Shaping a minibinder against RpaB

A lysine near the end of a helix stood out at this site, a positive charge on a surface lined largely by hydrophobic residues and glutamates. It belonged to the target, RpaB, an OmpR-family response regulator from Nostoc. Every structure and outcome below was predicted by computer, and none was tested in the laboratory.

The target sequence was: MEFSLLELLVNHSGKIFSRVEILQQLWGFVPEMNTDTRVVDVHISRLRTKVESDPNDPEFIITARGSGYFFPRIIDPE

The starting minibinder, 72 residues long, was: SNPPAGETPAERAERERLGAEVRRLLRIVNKYDYPNDPEAARAMREIRVFMAKLDILSEARRFRAHLRREAQ

The two are predicted to dock like this:
Amino acid sequence: MEFSLLELLVNHSGKIFSRVEILQQLWGFVPEMNTDTRVVDVHISRLRTKVESDPNDPEFIITARGSGYFFPRIIDPE
Amino acid sequence: SNPPAGETPAERAERERLGAEVRRLLRIVNKYDYPNDPEAARAMREIRVFMAKLDILSEARRFRAHLRREAQ
């Protein structure tokens, strides 16, 4: 589960995915406008626990407030 | 650091070790143009393995928490 979420974000590094987009991409259907999408937050939290050194200060799985989640470009070449 | 509830010191150490491997590999993935670069693709395959091990640790902890609740 969490690997599929990670792969989605990494495959489109820098792209902000809304909760609806994440739900659609991982579950294969388009929820109705008032569908509860908070299950995505649970999976983001679980993913952060696995990949972040501090899930409360993430470096890979970033919240774009009011918009969704994304994987940033992490490499800082010397 | 906020470790998961009910996590043992040994489980924390293994989670931190596996997490460090995943983070190292994610930096490789971002360095190369995933998904088309073979190095990035290889790193993602390794990440899948390490994350599967992390899943096992998480499920074991949740199962123990479930058993405690059922015993009450």
């Amino acid at each position: 589960m969490e690997f599929s979420l990670l792969e989605l974000l990494v495959n489109h590094s820098g792209k902000i995915f809304s909760r609806v987009e994440i739900l659609q991409q991982l579950w294969g259907f388009v929820p109705e406008m008032n569908t509860d999408t908070r299950v995505v937050d649970v999976h983001i939290s679980r993913l952060r626990t696995k990949v972040e050194s501090d899930p409360n200060d993430p470096e890979f799985i970033i919240t774009a407030r009011g918009s969704g989640y994304f994987f940033p470009r992490i490499i800082d070449p010397e | 650091s906020n470790p998961p509830a009910g996590e043992t010191p040994a489980e924390r150490a293994e989670r931190e070790r596996l997490g460090a491997e995943v983070r190292r590999l994610l930096r490789i993935v971002n360095k190369y143009d995933y998904p088309n670069d073979p190095e990035a693709a290889r790193a993602m395959r390794e990440i899948r393995v390490f994350m599967a091990k992390l899943d096992i640790l998480s499920e074991a902890r949740r199962f123990r928490a479930h058993l405690r609740r059922e015993a009450q």

The lysine was the target's Lys50. The binder's first helix lay across the target's Val51, Phe60 and Phe71, while its second helix covered Phe3 and reached Lys50. Between these helices, the binder's loop residue Tyr34 rested against the target's Val10 and Asn11. All swaps were made in the binder, and each design was compared with the baseline, the best design up to that point.

The first design was N2D + I47M. The binder's Asn2, in a loop, had no lasting contact with the target, and Ile47, in the second helix, touched the target's Phe3. Predicted affinity was about the same, so neither swap was kept. Asp2 also stayed clear of the target, while Met47 met its Leu6 instead of Phe3, apparently trading one hydrophobic contact for a comparable one.

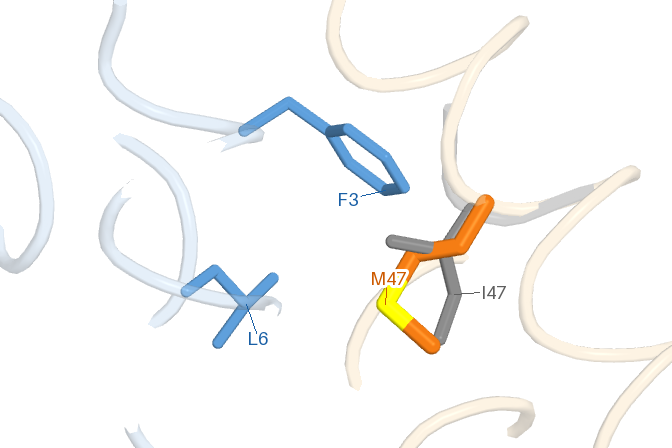
I47M beside the target's Phe3 and Leu6, with the old side chain in gray, the new one in orange and target residues in blue. In every panel, a dashed line is a polar contact in that particular model; only those that persist from model to model count as bonds in the text.

G19L + R23N changed the first helix. Gly19 only grazed the target's Lys50, and Arg23 lay along its Val51, Glu52, Ser53 and Phe60. This design was predicted to bind more tightly and became the baseline. Leu19 settled against Lys50, and Asn23 hydrogen-bonded to the target's Ser53, Glu59 and Val51 backbone, although the binder's Met51 lost touch with Val51. Leucine favors a helix more than glycine does, and a short amide can suit a polar loop, so either swap or both may have helped.

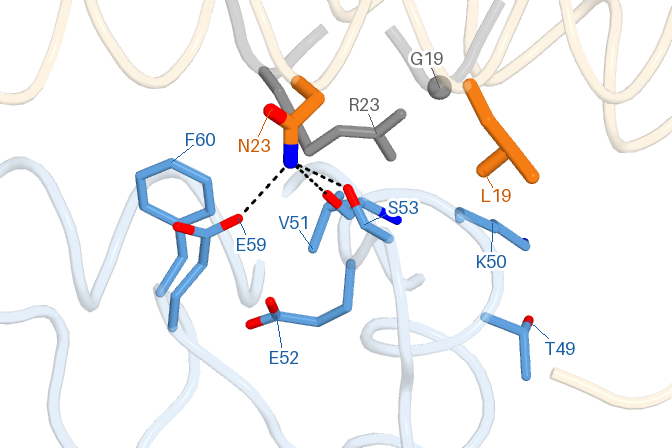
G19L and R23N with the target's Thr49 through Ser53, Glu59 and Phe60.

In V29F + I47Q, the first helix's Val29 had been touching the target's Val10, and Ile47 its Phe3. By the model, this design was far less likely to bind, and no reliable complex emerged. The phenyl ring may have been too bulky, or glutamine too polar beside Phe3, but the two effects could not be separated.

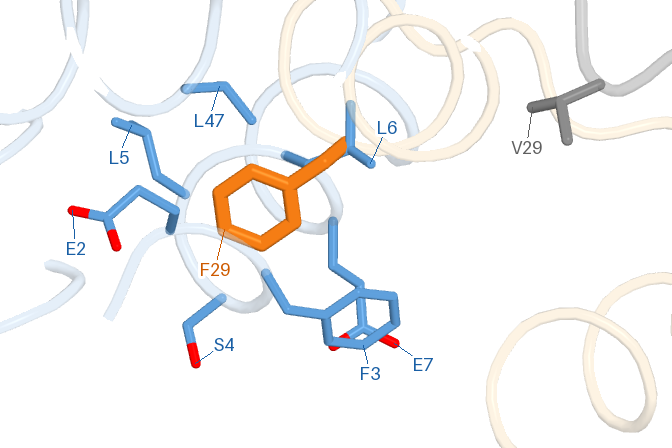
V29F laid onto the baseline's pose, with the target's Glu2 through Glu7 and Leu47.

R27W replaced a first-helix arginine that formed a salt bridge with the target's Glu59 and leaned on Phe60. Predicted affinity hardly moved, and the baseline stood. Trp27 lay against the target's Phe60 and Ile74. Either the added hydrophobic contact made up for the salt bridge, or the bridge had contributed little.

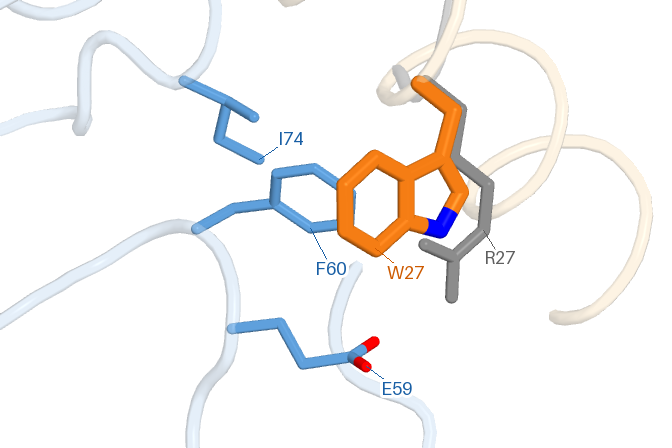
R27W near the target's Glu59, Phe60 and Ile74.

L54R altered a second-helix leucine that rested against the target's Lys50. The swap was expected to hurt badly. Arg54 still touched Lys50 and hydrogen-bonded to the target's Thr49 backbone. Elsewhere the binder gained hydrophobic contacts with Val10, Val51 and Phe71, and its Asn23 lost the bond to Glu59. A positive charge next to the lysine plausibly outweighed the gains, a reminder that more contacts need not make a better design.

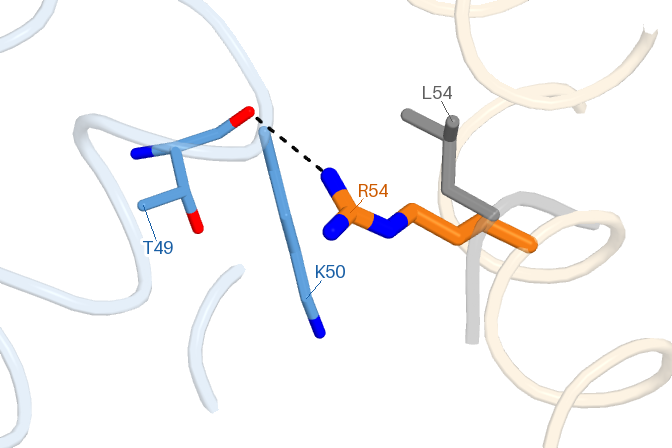
L54R with the target's Thr49 and Lys50.

V29F + D55Q changed the valine beside the target's Val10 and a second-helix aspartate that formed a salt bridge with Lys50. The design was much less likely to bind, by the model, which could not place it with any certainty. Both designs containing Phe29 had now fared poorly, casting suspicion on the ring. It was never tried alone, however, and removing the charge opposite Lys50 could also have mattered.

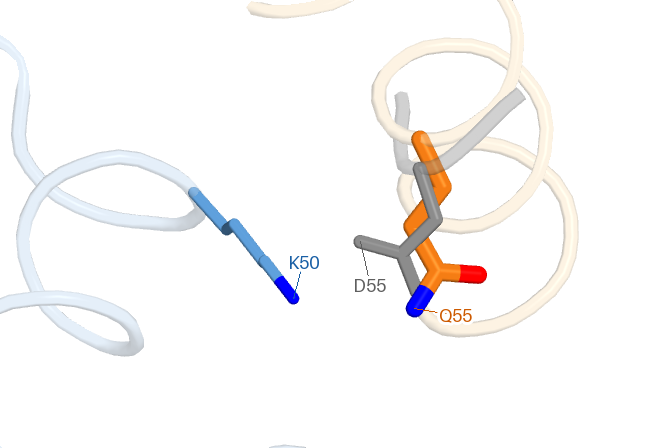
D55Q laid onto the baseline's pose, beside the target's Lys50.

L26Y reached the middle of the first helix's binding face, where Leu26 sat among the target's Leu6, Val51, Phe60 and Phe71. Predicted affinity was far lower, and the binding arrangement was left uncertain. Tyrosine would have brought both a larger ring and a polar hydroxyl into this hydrophobic pocket, and either could have been the obstacle.

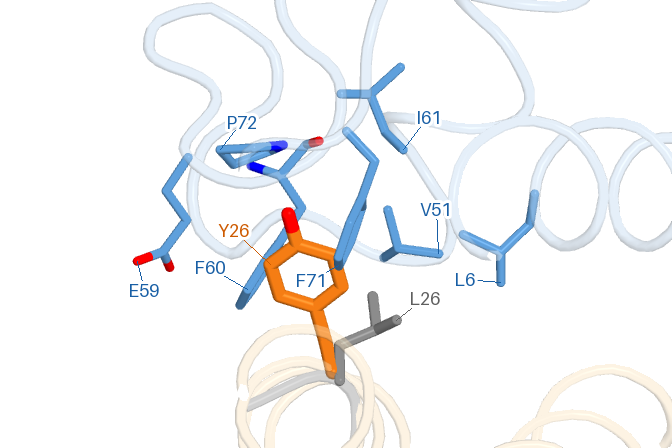
L26Y laid onto the baseline's pose, among target residues including Leu6, Val51, Phe60 and Filled Phe71.

L26F put a ring without the hydroxyl in place of the same pocket leucine. It was predicted to bind much more weakly. Phe26 touched the same target residues as leucine had, but the binder's Val29 lost contact with Val10, and Asn23 lost its bond to Glu59. Since both aromatic residues fared badly, size or shape was the likelier problem, with the ring perhaps nudging the helix out of position.

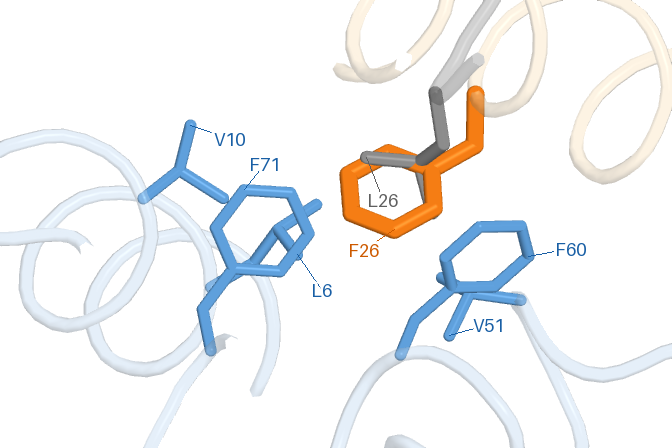
L26F among the target's Leu6, Val10, Val51, Phe60 and Phe71.

R27E + R48K changed the arginine paired with the target's Glu59 and a second-helix arginine lying against Phe3. Predicted affinity was lower. Glu27 still touched Phe60 but put its negative charge close to Glu59, while Lys48 stayed on Phe3. The binder's Asn23 lost its bond to Glu59, and Met51 regained the target's Val51. Repulsion between the glutamates seemed the likeliest cause, though this design alone could not establish it.

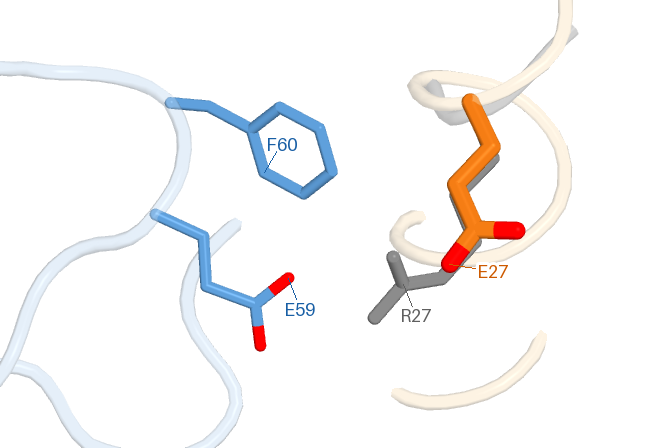
R27E with the target's Glu59 and Phe60.

L26Y + N30F changed the pocket leucine along with Asn30, one helical turn away, which touched the target's Phe71 and Ile74 and hydrogen-bonded to the Pro72 backbone. Together the swaps were expected to hurt severely, and the model found no dependable placement. Phenylalanine could not have supplied that side-chain hydrogen bond, but L26Y alone had already been very damaging, so little was learned about position 30.

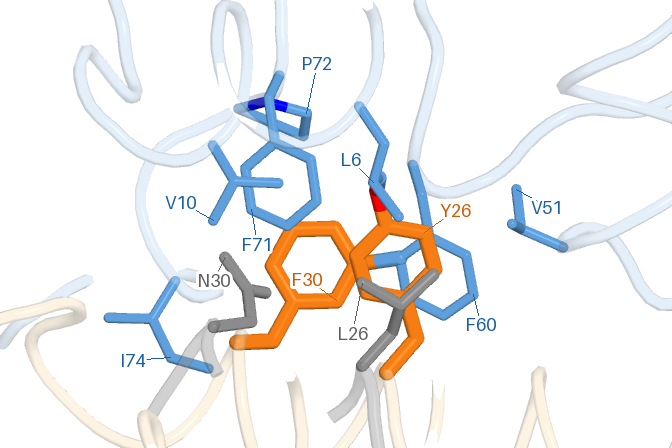
L26Y and N30F with target residues including Leu6, Val51, Phe60, Phe71, Pro72 and Ile74.

N23Q lengthened the amide that bonded to the target's Ser53, Glu59 and Val51 backbone. The design was about as likely to bind as the baseline, by the model, and was not kept. Gln23 preserved the bonds to Val51 and Ser53 and touched Phe60 in place of the Glu59 bond, while the binder's Leu19 also reached Val51. An amide of either length seemed able to serve this loop.

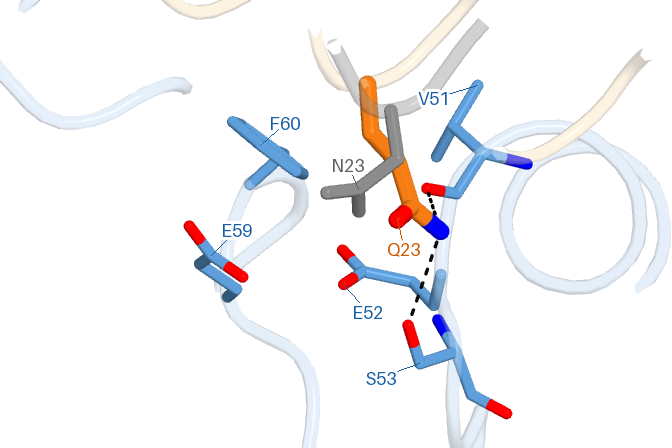
N23Q with the target's Val51, Glu52, Ser53, Glu59 and Phe60.

R48K was then made alone, at the arginine lying against the target's Phe3. Predicted affinity was essentially unchanged, and Arg48 stayed. Lys48 made the same contact, probably because both residues have a long hydrocarbon stem to lay against a ring. This pointed to R27E as the source of the loss in R27E + R48K.

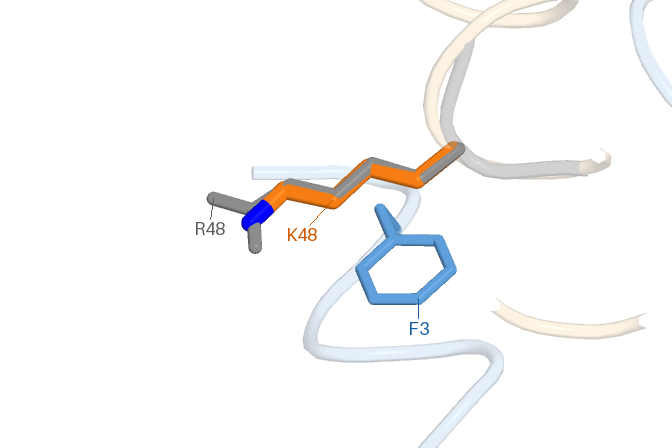
R48K beside the target's Phe3.

S1Y + M44K replaced the binder's terminal Ser1, which touched the target's Pro55, and the second helix's Met44, which covered Phe3, Leu6 and Glu7. By the model, binding became far less likely, with no trustworthy structure for the complex. Lysine might have paired with Glu7, but it would also have put a charge on a hydrophobic patch. That was a plausible cause, although the tyrosine could not be ruled out.

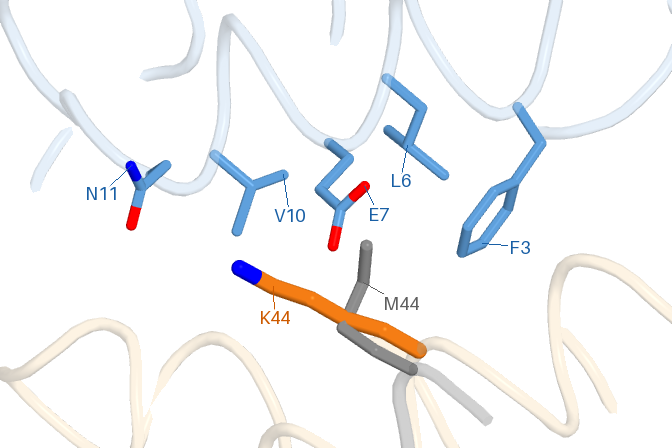
M44K laid onto the baseline's pose, with the target's Phe3, Leu6, Glu7, Val10 and Asn11.

R27I + R48H revisited the arginine facing the target's Glu59 and Phe60 and the one lying on Phe3. The pair was expected neither to help nor to hurt, and the baseline remained. Ile27 only brushed Phe60, His48 stayed against Phe3, and the binder's Asn23 lost its bond to Glu59. Read alongside R27W and R27E, this suggested that the salt bridge at position 27 was dispensable, whereas a negative charge there was unwelcome.

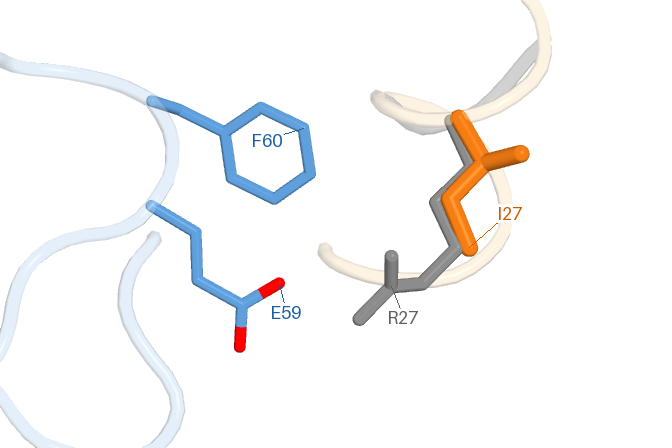
R27I near the target's Glu59 and Phe60.

V22K changed a first-helix valine that sat against the target's Val51. Predicted affinity fell sharply. Lys22 lay along the target's Lys50 and hydrogen-bonded to its backbone, while the binder's Asn23 lost its bond to the Val51 backbone and touched Phe60. The swap probably cost a snug hydrophobic contact and, like L54R, brought positive charge too near the lysine.

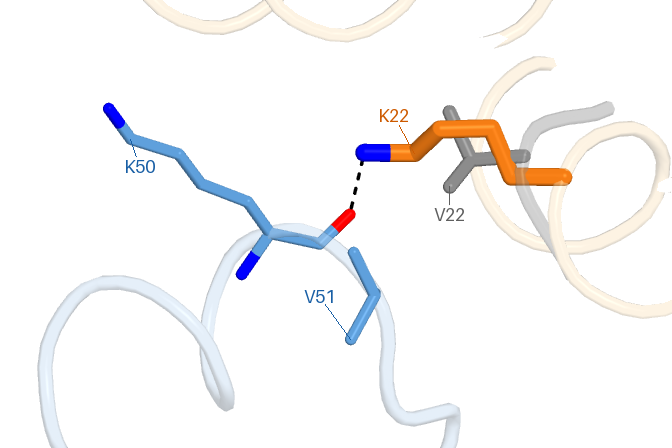
V22K with the target's Lys50 and Val51.

R48W + M51E fell in the second helix, where Arg48 touched the target's Phe3 and Met51 spanned Glu2, Phe3 and Lys50. This design was predicted to bind far more weakly. Trp48 remained on Phe3. Glu51 formed a salt bridge with Lys50 but no longer touched Glu2 or Phe3, and the binder's Asn23 lost its bond to Glu59. The new ion pair may have been a poor substitute for methionine's hydrophobic cover, though tryptophan's bulk could have contributed.

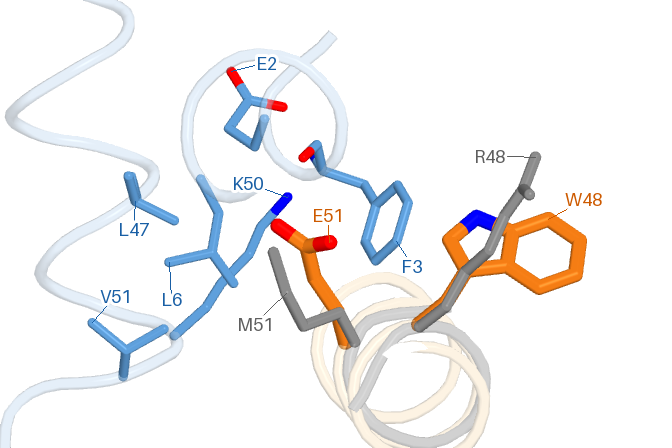
R48W and M51E among the target's Glu2, Phe3, Leu6, Leu47, Lys50 and Val51.

D55K reversed the charge of the aspartate paired with the target's Lys50. Predicted affinity was much lower, and the model could not settle on a convincing complex. An attraction had presumably become a repulsion. The heavy loss with D55Q had come alongside V29F, but here position 55 was implicated on its own.

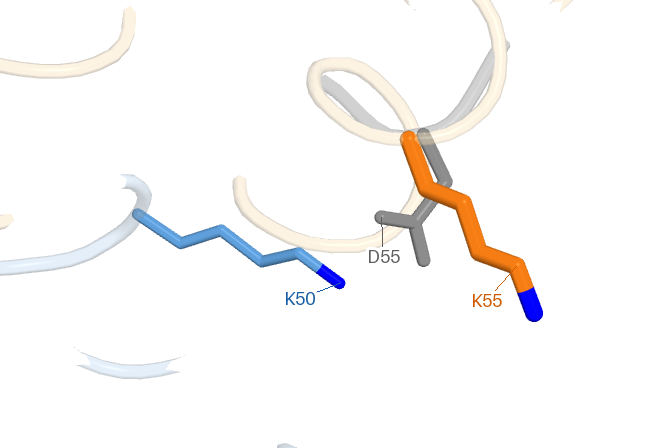
D55K laid onto the baseline's pose, next to the target's Lys50.

L19H replaced the first-helix leucine lying against the target's Lys50. The design was more likely to bind, by the model, and became the baseline. His19 kept that contact and added a hydrogen bond to the target's Glu52 backbone. Being mostly uncharged at neutral pH, histidine could plausibly do this without repelling the lysine.

Other contacts shifted too. The binder's Asn30 reached Phe60, its Asp55 came near Glu2, and its Val29 and Met51 left Val10 and Lys50, respectively. The bond from Asn23 to Glu59 also disappeared, so its absence was a poor explanation for the earlier losses.

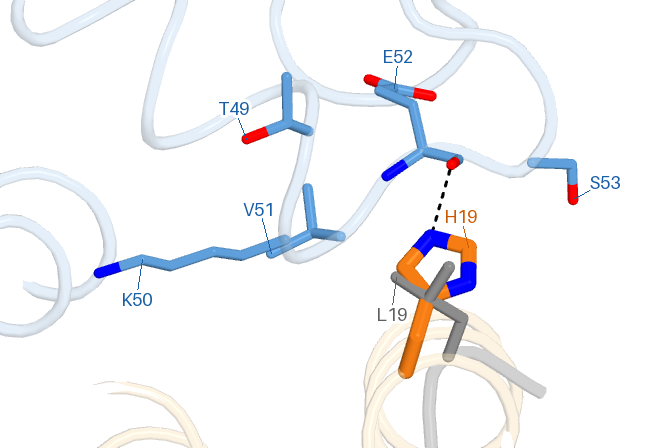
L19H with the target's Thr49, Lys50, Val51, Glu52 and Ser53.

The best design overall differed from the start by G19H + R23N. It was predicted to bind more tightly than the starting design, and its interface was modelled with confidence.

Its sequence was: SNPPAGETPAERAERERLHAEVNRLLRIVNKYDYPNDPEAARAMREIRVFMAKLDILSEARRFRAHLRREAQ

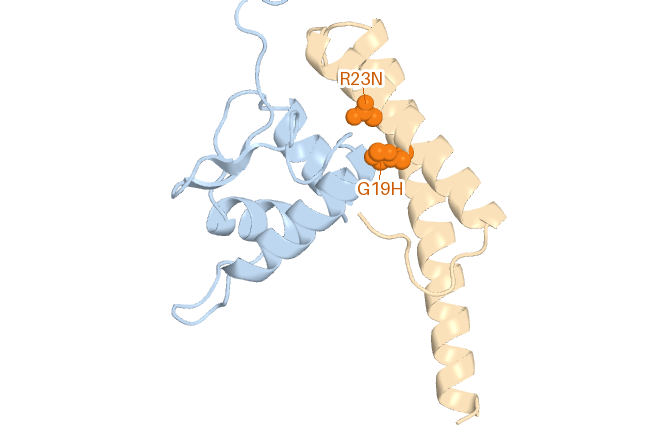
The whole final complex, with the target in pale blue, the binder in pale orange and the side chains that differ from the start as orange spheres.

The predictions favored a hydrophobic center of well-fitted side chains. Binder position 26 needed leucine rather than an aromatic ring in the pocket formed by the target's Leu6, Val51, Phe60 and Phe71, and position 22 did best with valine against Val51. Methionines at 44 and 51 and a hydrophobic residue at 47 covered the patch around Phe3. Polar or charged replacements there, and phenylalanine at 29, looked risky, but were seen only in paired swaps.

At the edges, the predictions favored backbone hydrogen bonds, with histidine at 19 reaching the target's Glu52 and an amide at 23 reaching Val51 as well as the nearby Ser53. Asn30 bonded to the Pro72 backbone, though its value was never isolated. Positions 27 and 48 were more forgiving, provided 27 did not set an acid against Glu59. Around the target's Lys50, the preferred arrangement was leucine at 54 and aspartate at 55, and the clearest thing to avoid was a positive side chain at 22, 54 or 55.